Nanobody variants against a bacterial YCII-related domain-containing protein

Our target is a YCII-related domain-containing protein from bacteria.

Here is its sequence: MKKFVVMLKDKKAGELTQELLIQHIEHLRKMNDEGKLFICGPFKDNDKAIQIILCESLGEAINLVESDPFVKEGYYATYEVSELLEANEENNWLIDIPQTKDNLT

And here is the starting nanobody: ELQLVESGGGLVQAGGSLTVSCAASGDISSADTLGWSRQAPGKERELVAEIKSDGSTRYADTVKGRFTISRDNAKNTLYLQMNSLKPEDTAMYYCAALYSAPGFFYIHWGQGTQVTVSG

Structure prediction before any mutation:
């Protein structure tokens, strides 16, 4: 399982209905019940939100994001999906991966 | 910041023609694909047409032969010429900027312009 960070941006103020919100929550519940949602939530700026999705590929993550009613109905005008290389104690904070070596000066 | 503003929508008779425009401002050089999507009430947003930086185009099967996407780099404007319009083409039309790279995907939509085909 890989982690994909989804940023939802550029919220359309005044376009959230109760029906759309309920549909969004049902989408989140479905992903959570399937073990595909690590964490999600809106940021305090009331314009952005995050979802960290657990799945096998970028394509699967994009399909999950595009199934979200907030995306399908255009409530957020922008999204991006990035594969996260998780750094932790078990992998020595990624000191030896090719990306780190390529960025070292 | 990237801004995409659509215009040119309106009411048109079936069989008619209409051109919608998308004015881009901010830095669009990072987008490798510009496109048009549409959303009819109660339906999912669907890709209509896209044009890549190399000039190659792609169309949804439902619009092939009727719609033409083009761009004017001097005016920083994307166009969609719609001919032989059908009632099924009624939708909100959105301009979009897309970028893909390994492990990364980005998309931004404009606010949309309404196209209504009667008859």

All the structures and effects we discuss are computed, not measured: each complex is predicted and then assessed at its interface.

We begin with Tyr106Asn, in the binder's CDR3 loop, numbering residues sequentially along each chain. Predicted binding is far weaker than for the starting design, our incumbent. The tyrosine rests against the target's Thr78 and Glu80, both on a strand, whereas with asparagine the binder cannot be placed reliably. Asparagine may simply be too short to cover that surface.

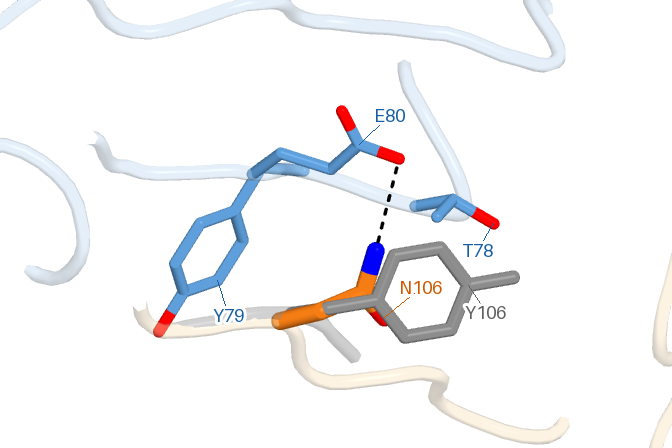
Tyr106Asn, with the old side chain in gray, the new one in orange, and the target's Thr78, Tyr79 and Glu80 in blue. The close-ups each come from a single predicted structure, whose polar contacts are dashed; the description keeps to bonds found in a majority of the models.

Two residues along CDR3, His108Tyr is expected to reduce affinity sharply. The histidine forms a hydrogen bond with the target's Thr78, and the variant has no convincing bound arrangement. Tyrosine can make hydrogen bonds too, but its hydroxyl sits farther from the backbone, perhaps too far out to serve the same partner.

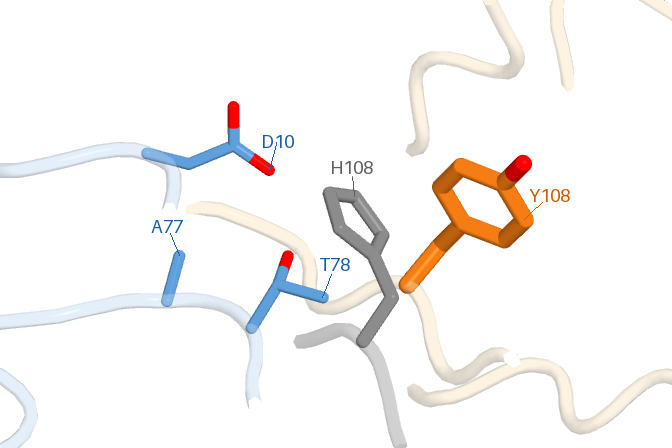
His108Tyr, laid onto the incumbent's pose, beside the target's Asp10, Ala77 and Thr78.

With His108Ile, predicted affinity is also much lower. No dependable complex emerges, but we know that an isoleucine side chain cannot replace the hydrogen bond to the target's Thr78. Together, these variants suggest that the position needs a polar group at about histidine's reach.

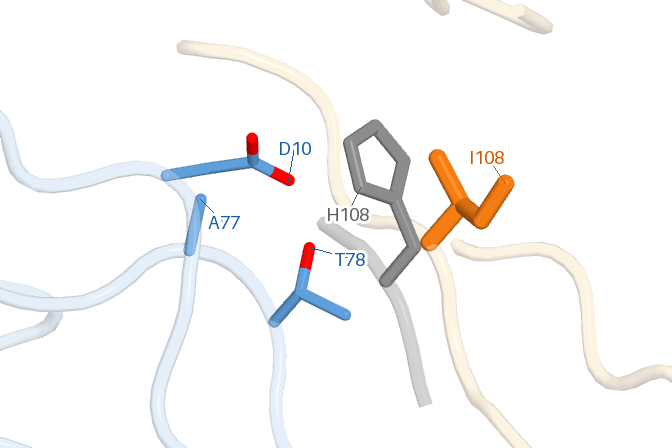
His108Ile, superimposed on the incumbent's pose, with target residues Asp10, Ala77 and Thr78.

Now take Phe105Asp, also in CDR3, which is predicted to weaken binding greatly. The phenylalanine does two jobs. Its ring lies against the target's Ile62, on a helix, and Tyr79, on the strand, while its backbone hydrogen-bonds to that of the target's Val81. With aspartate the pose is uncertain, plausibly because a small, charged group is a poor partner for this hydrophobic patch.

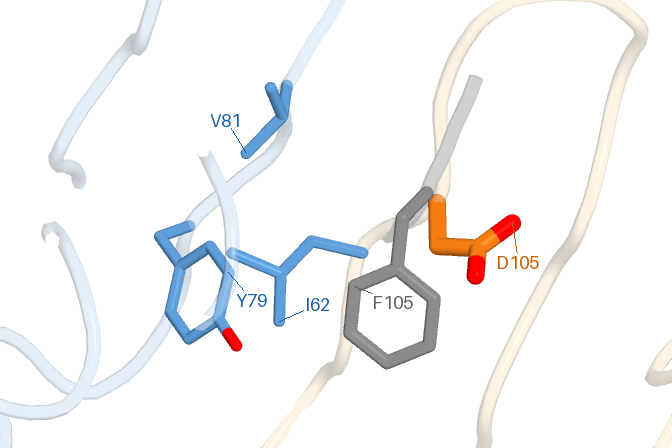
Phe105Asp, overlaid on the incumbent's pose, among the target's Ile62, Tyr79 and Val81.

For Phe105Pro, predicted binding is again far weaker, and there is no trustworthy pose to inspect. Proline gives up the aromatic ring, restricts the backbone and has no amide hydrogen to donate. It could therefore disturb both the packing and the backbone pairing with the target's Val81.

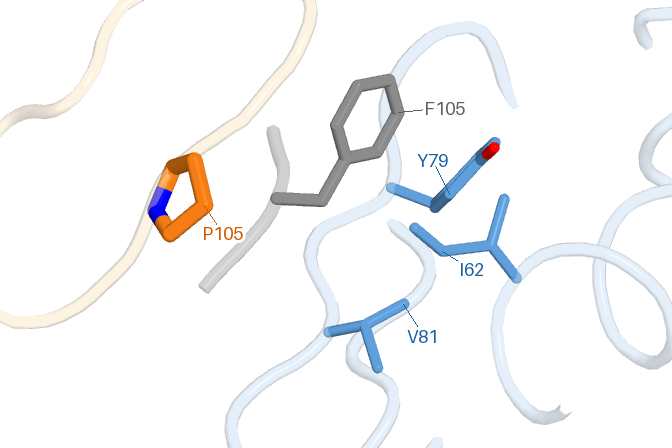
Phe105Pro, placed on the incumbent's pose, with the target's Ile62, Tyr79 and Val81.

Tyr106Arg is predicted to strengthen binding. Where tyrosine touches the target's Thr78 and Glu80, arginine lies along Glu80 and forms a salt bridge with it. The Thr78 contact goes, as does one between the binder's Phe104 and the target's Ser82, but the charge pairing seems to outweigh those losses. Unlike asparagine, arginine has the length to keep packing here. This variant becomes the incumbent.

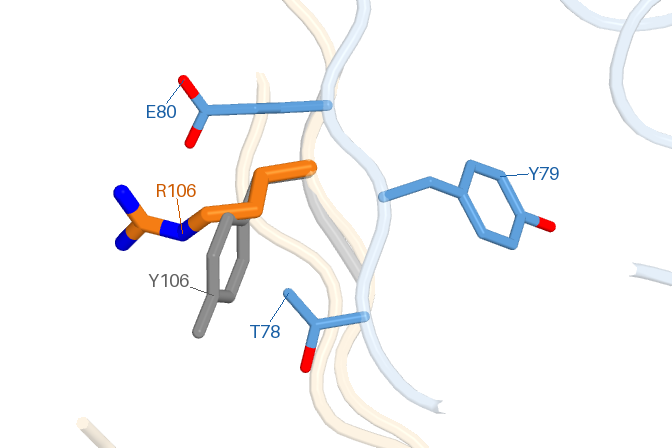
Tyr106Arg next to the target's Thr78, Tyr79 and Glu80.

On that background, Leu98Glu, near the start of CDR3, is expected to enhance affinity. Neither leucine nor glutamate makes a lasting contact with the target, so the contacts do not explain the result. An influence on the shape of the loop is one possibility. We carry Glu98 forward along with Arg106.

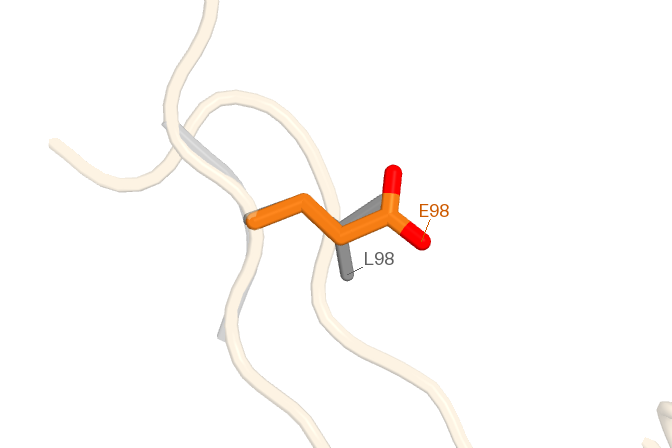
Leu98Glu, with no target residue near enough to be drawn.

Next comes Ile107Lys, in CDR3, and predicted affinity is essentially unchanged. Both residues lean on the target's Tyr79 and hydrogen-bond to it backbone to backbone, so lysine's hydrocarbon stem apparently substitutes for isoleucine. In the binder's framework, Gln39 picks up a hydrogen bond to the target's Glu73, seen also in the starting design, while Arg45 comes near the target's like-charged Lys12. These changes may offset each other. The incumbent keeps Ile107.

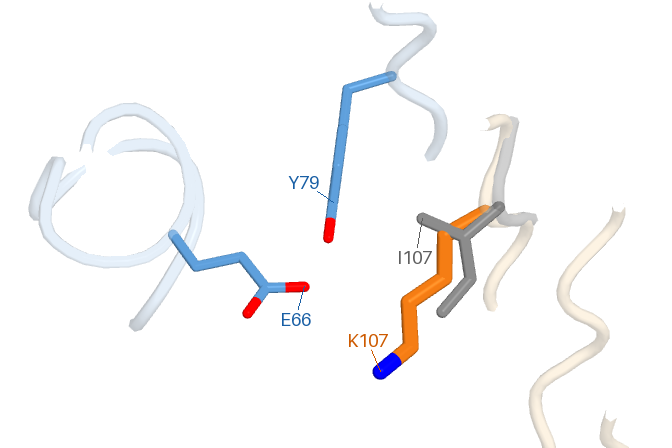
Ile107Lys alongside the target's Glu66 and Tyr79.

When the edit is Phe105Arg, predicted binding is much weaker. The ring that meets the target's Ile62 and Tyr79 is gone, and the binder finds no well-defined position. Arginine suits position 106, but neighboring side chains in an extended backbone point in opposite directions, and this side appears to favor an uncharged surface.

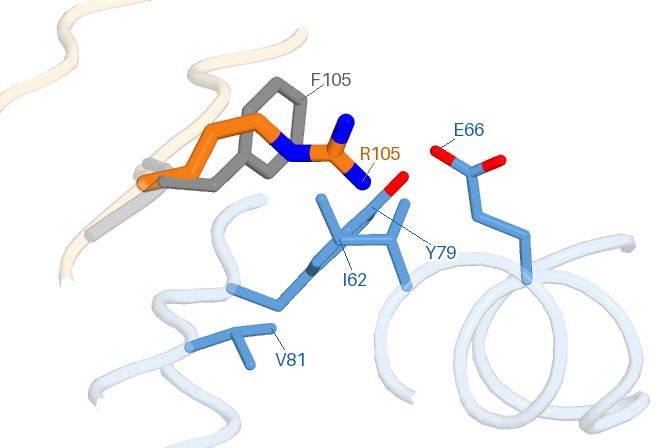
Phe105Arg, laid onto the incumbent's pose, with target residues Ile62, Glu66, Tyr79 and Val81.

Ile107Glu is expected to reduce affinity by a wide margin. The modelled complex is too uncertain to tell us what becomes of the contacts with the target's Tyr79. Since lysine is tolerated here, the sign of the charge may matter: glutamate would bring a negative charge near the target's Glu66.

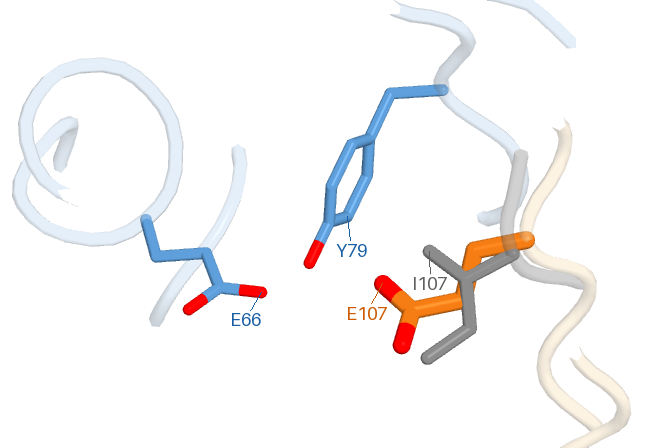
Ile107Glu, overlaid on the incumbent's pose, near the target's Glu66 and Tyr79.

With Ile107Trp, predicted affinity is far lower as well. Isoleucine fits against the target's Tyr79, but the tryptophan variant yields no credible pose. Its broad, rigid rings may be too bulky to fit while the two backbones stay paired.

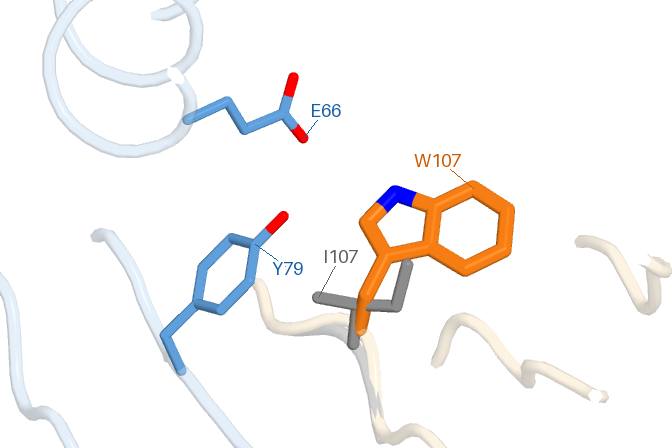
Ile107Trp, superimposed on the incumbent's pose, beside the target's Glu66 and Tyr79.

Ile107Leu is predicted to weaken binding, though less severely. Leucine retains both the packing and the backbone hydrogen bond with the target's Tyr79, and the binder's Gln39 gains its bond to the target's Glu73. Nothing in those contacts accounts for the loss; moving the side chain's branch point may subtly worsen the fit. The incumbent stays.

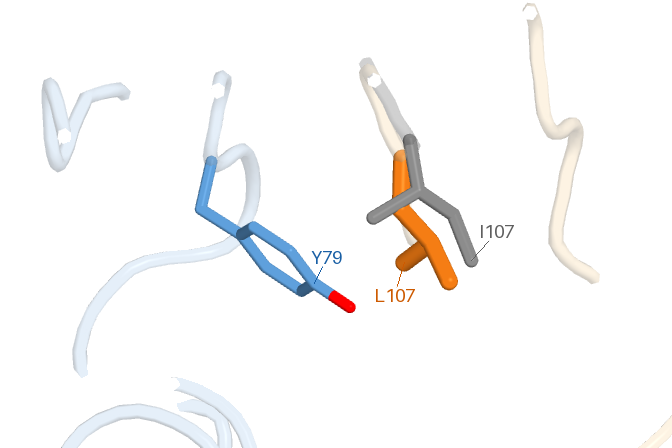
Ile107Leu against the target's Tyr79.

Back at position 105, Phe105Glu makes predicted binding far weaker. We lose the aromatic packing against the target's Ile62 and Tyr79, and no reliable arrangement replaces it. Glutamate's extra length over aspartate offers no rescue, which fits the idea that this patch disfavors charge.

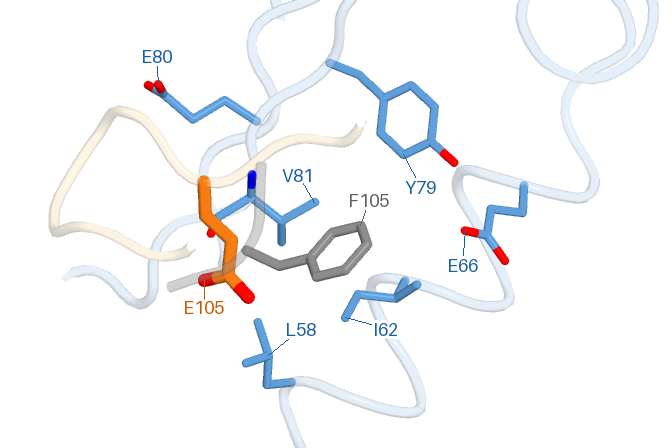
Phe105Glu, placed on the incumbent's pose, with the target's Leu58, Ile62, Glu66, Tyr79, Glu80 and Val81.

Phe105Gly removes the side chain altogether and is expected to reduce affinity greatly. Glycine could in principle keep the backbone bond to the target's Val81, yet the binder's placement becomes doubtful. So avoiding charge is probably not enough: the position seems to need a side chain that packs, and glycine's flexibility may add to the cost.

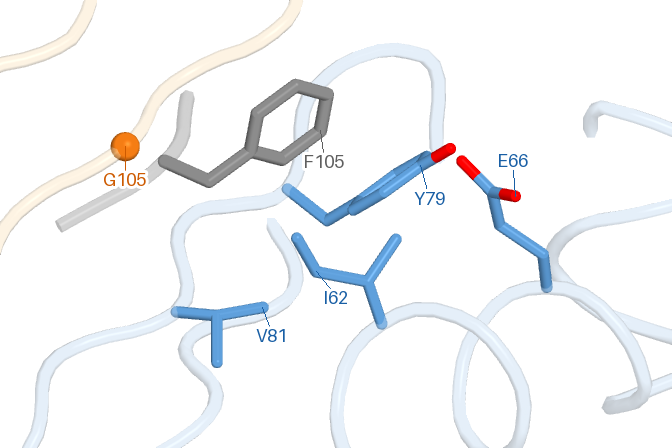
Phe105Gly, laid onto the incumbent's pose, among the target's Ile62, Glu66, Tyr79 and Val81.

For Phe105Thr, predicted affinity is lower, although the drop is smaller than with glycine. Threonine keeps the backbone bond to the target's Val81 and touches Ile62 and Val81, but no longer reaches Tyr79. Elsewhere, the binder's Arg106 gains contact with the target's Thr78, and the binder's Glu1 loses a salt bridge to the target's Lys9. A small, branched side chain seems to do only part of the ring's work, and we keep Phe105.

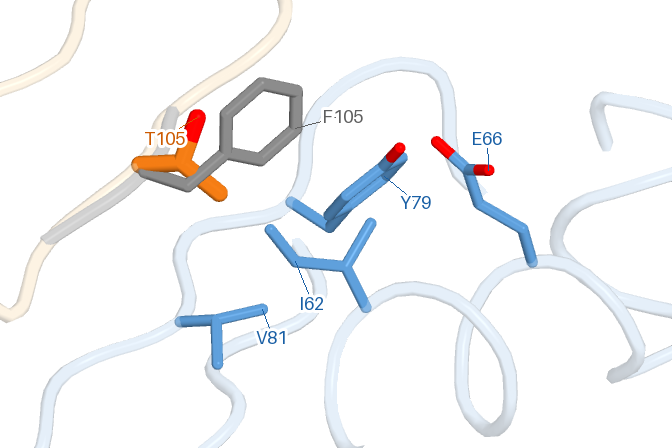
Phe105Thr with target residues Ile62, Glu66, Tyr79 and Val81.

One residue earlier in CDR3, Phe104Lys is predicted to weaken binding. Phenylalanine rests on the target's Glu80; lysine preserves that contact and adds a salt bridge. Why might that fail to help? The binder's Arg106 already pairs with Glu80, so another positive charge may bring too little to repay the loss of the ring. Phe104 remains.

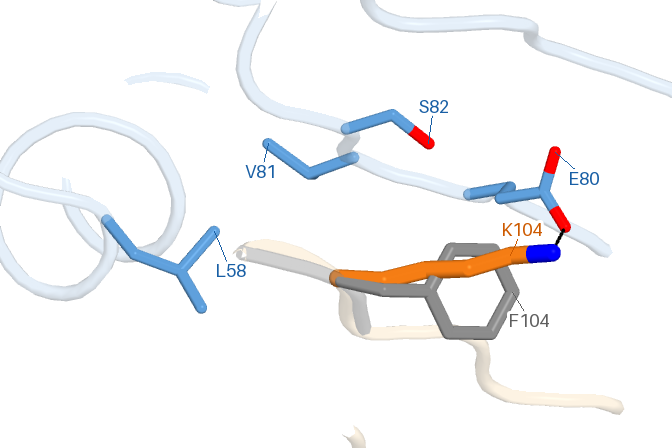
Phe104Lys beside the target's Leu58, Glu80, Val81 and Ser82.

The next variant combines Ala31Tyr, in CDR1, with Ile107Lys, and predicted binding is stronger. Position 31 has no persistent target contact before or after, and Lys107 keeps isoleucine's packing and backbone bond with the target's Tyr79. The binder's Gln39 now bonds to the target's Glu73, and its Phe104 regains the target's Ser82, although its Glu1 approaches the target's like-charged Glu80. Ile107Lys alone makes little difference, which points to a role for Tyr31, either by itself or together with the lysine. The contacts do not show how it would act. Both edits pass into the new incumbent.

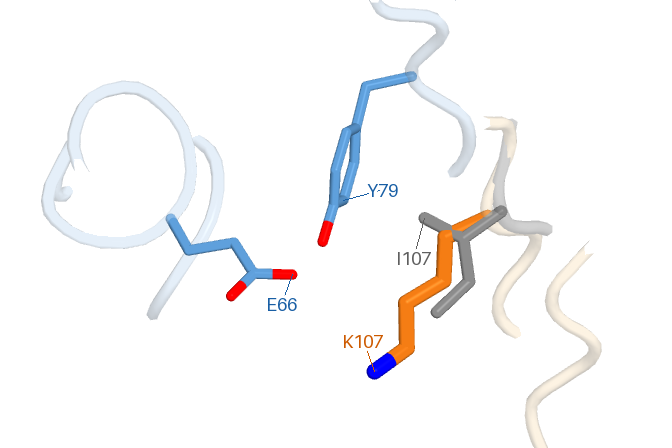
The Ile107Lys edit of this variant, with the target's Glu66 and Tyr79.

On this incumbent, Phe105Arg is expected to reduce affinity sharply. This time we have a pose, but a different one. Arginine forms a salt bridge with the target's Glu66 and lies against Tyr79, while the Ile62 contact disappears and the backbone bond moves from the target's Val81 to Tyr79. The salt bridge apparently cannot compensate for shifting the backbone pairing.

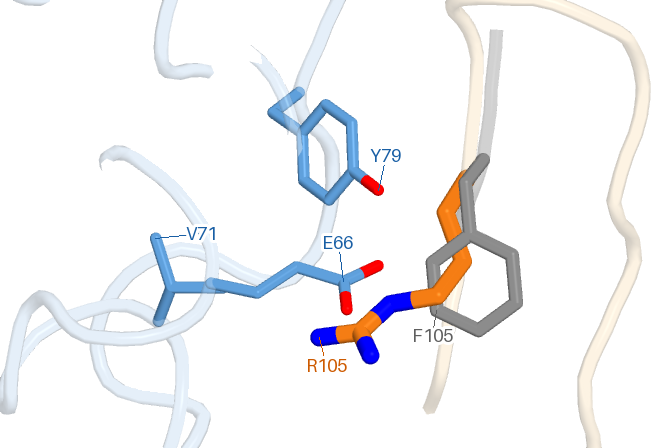
Phe105Arg, with the incumbent laid onto the new pose, near the target's Glu66, Val71 and Tyr79.

With Phe105Tyr, predicted binding is about the same. Tyrosine reproduces the packing against the target's Ile62 and Tyr79 and the backbone bond to Val81. That supports the aromatic ring as the useful feature, with the hydroxyl adding no evident benefit. The incumbent keeps its phenylalanine.

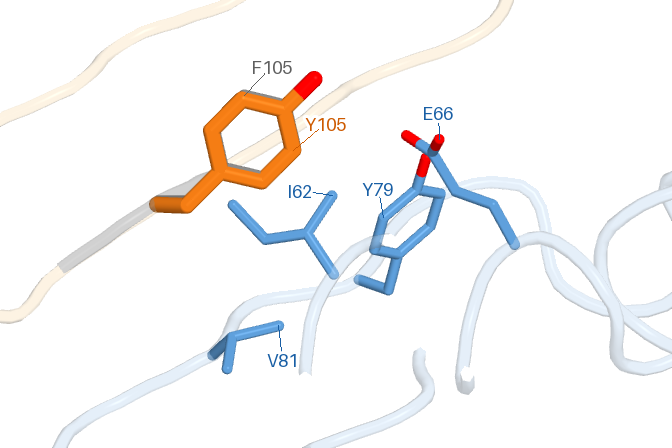
Phe105Tyr among the target's Ile62, Glu66, Tyr79 and Val81.

The best design of the series therefore carries Ala31Tyr, Leu98Glu, Tyr106Arg and Ile107Lys. Its predicted affinity is much higher than that of the starting nanobody, although confidence in its modelled interface is only moderate.

Here is its sequence: ELQLVESGGGLVQAGGSLTVSCAASGDISSYDTLGWSRQAPGKERELVAEIKSDGSTRYADTVKGRFTISRDNAKNTLYLQMNSLKPEDTAMYYCAAEYSAPGFFRKHWGQGTQVTVSG

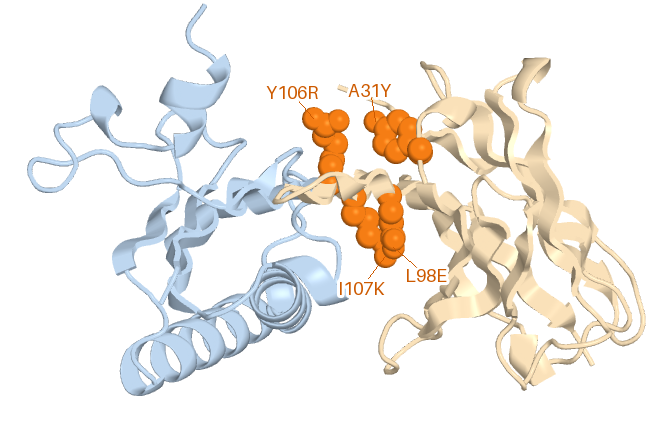
The whole final complex, with the target in pale blue, the binder in pale orange, and the side chains that differ from the start as orange spheres.

So what does this target want from a binder? The predictions favor an extended CDR3 running alongside the target's strand. Backbone hydrogen bonds join the binder's Gly103, Phe105, Lys107 and framework Trp109 to the target's Glu83, Val81, Tyr79 and Ala77, respectively. The framework's Glu1, Gln39 and Glu44 add polar contacts with the target's Lys9, Glu73 and Lys72, though no variant tests them directly.

Along that stretch of the binder, the predictions prefer phenylalanine to lysine at 104, and phenylalanine or tyrosine at 105 to cover the target's Ile62 and Tyr79. They favor arginine at 106 to pair with the target's Glu80, isoleucine or lysine at 107 against its Tyr79, and histidine at 108 to bond with its Thr78. They also favor Glu98 in the binder, and Tyr31 in company with Lys107, for reasons the contacts leave open.

They argue against charged residues, small residues or proline at 105; asparagine at 106; glutamate, tryptophan or even leucine at 107; and tyrosine or isoleucine at 108. And they caution us against judging an edit by its salt bridge alone. A new one accompanies stronger predicted binding at 106, but weaker predicted binding at 104 and 105, where the aromatic rings appear to be worth more.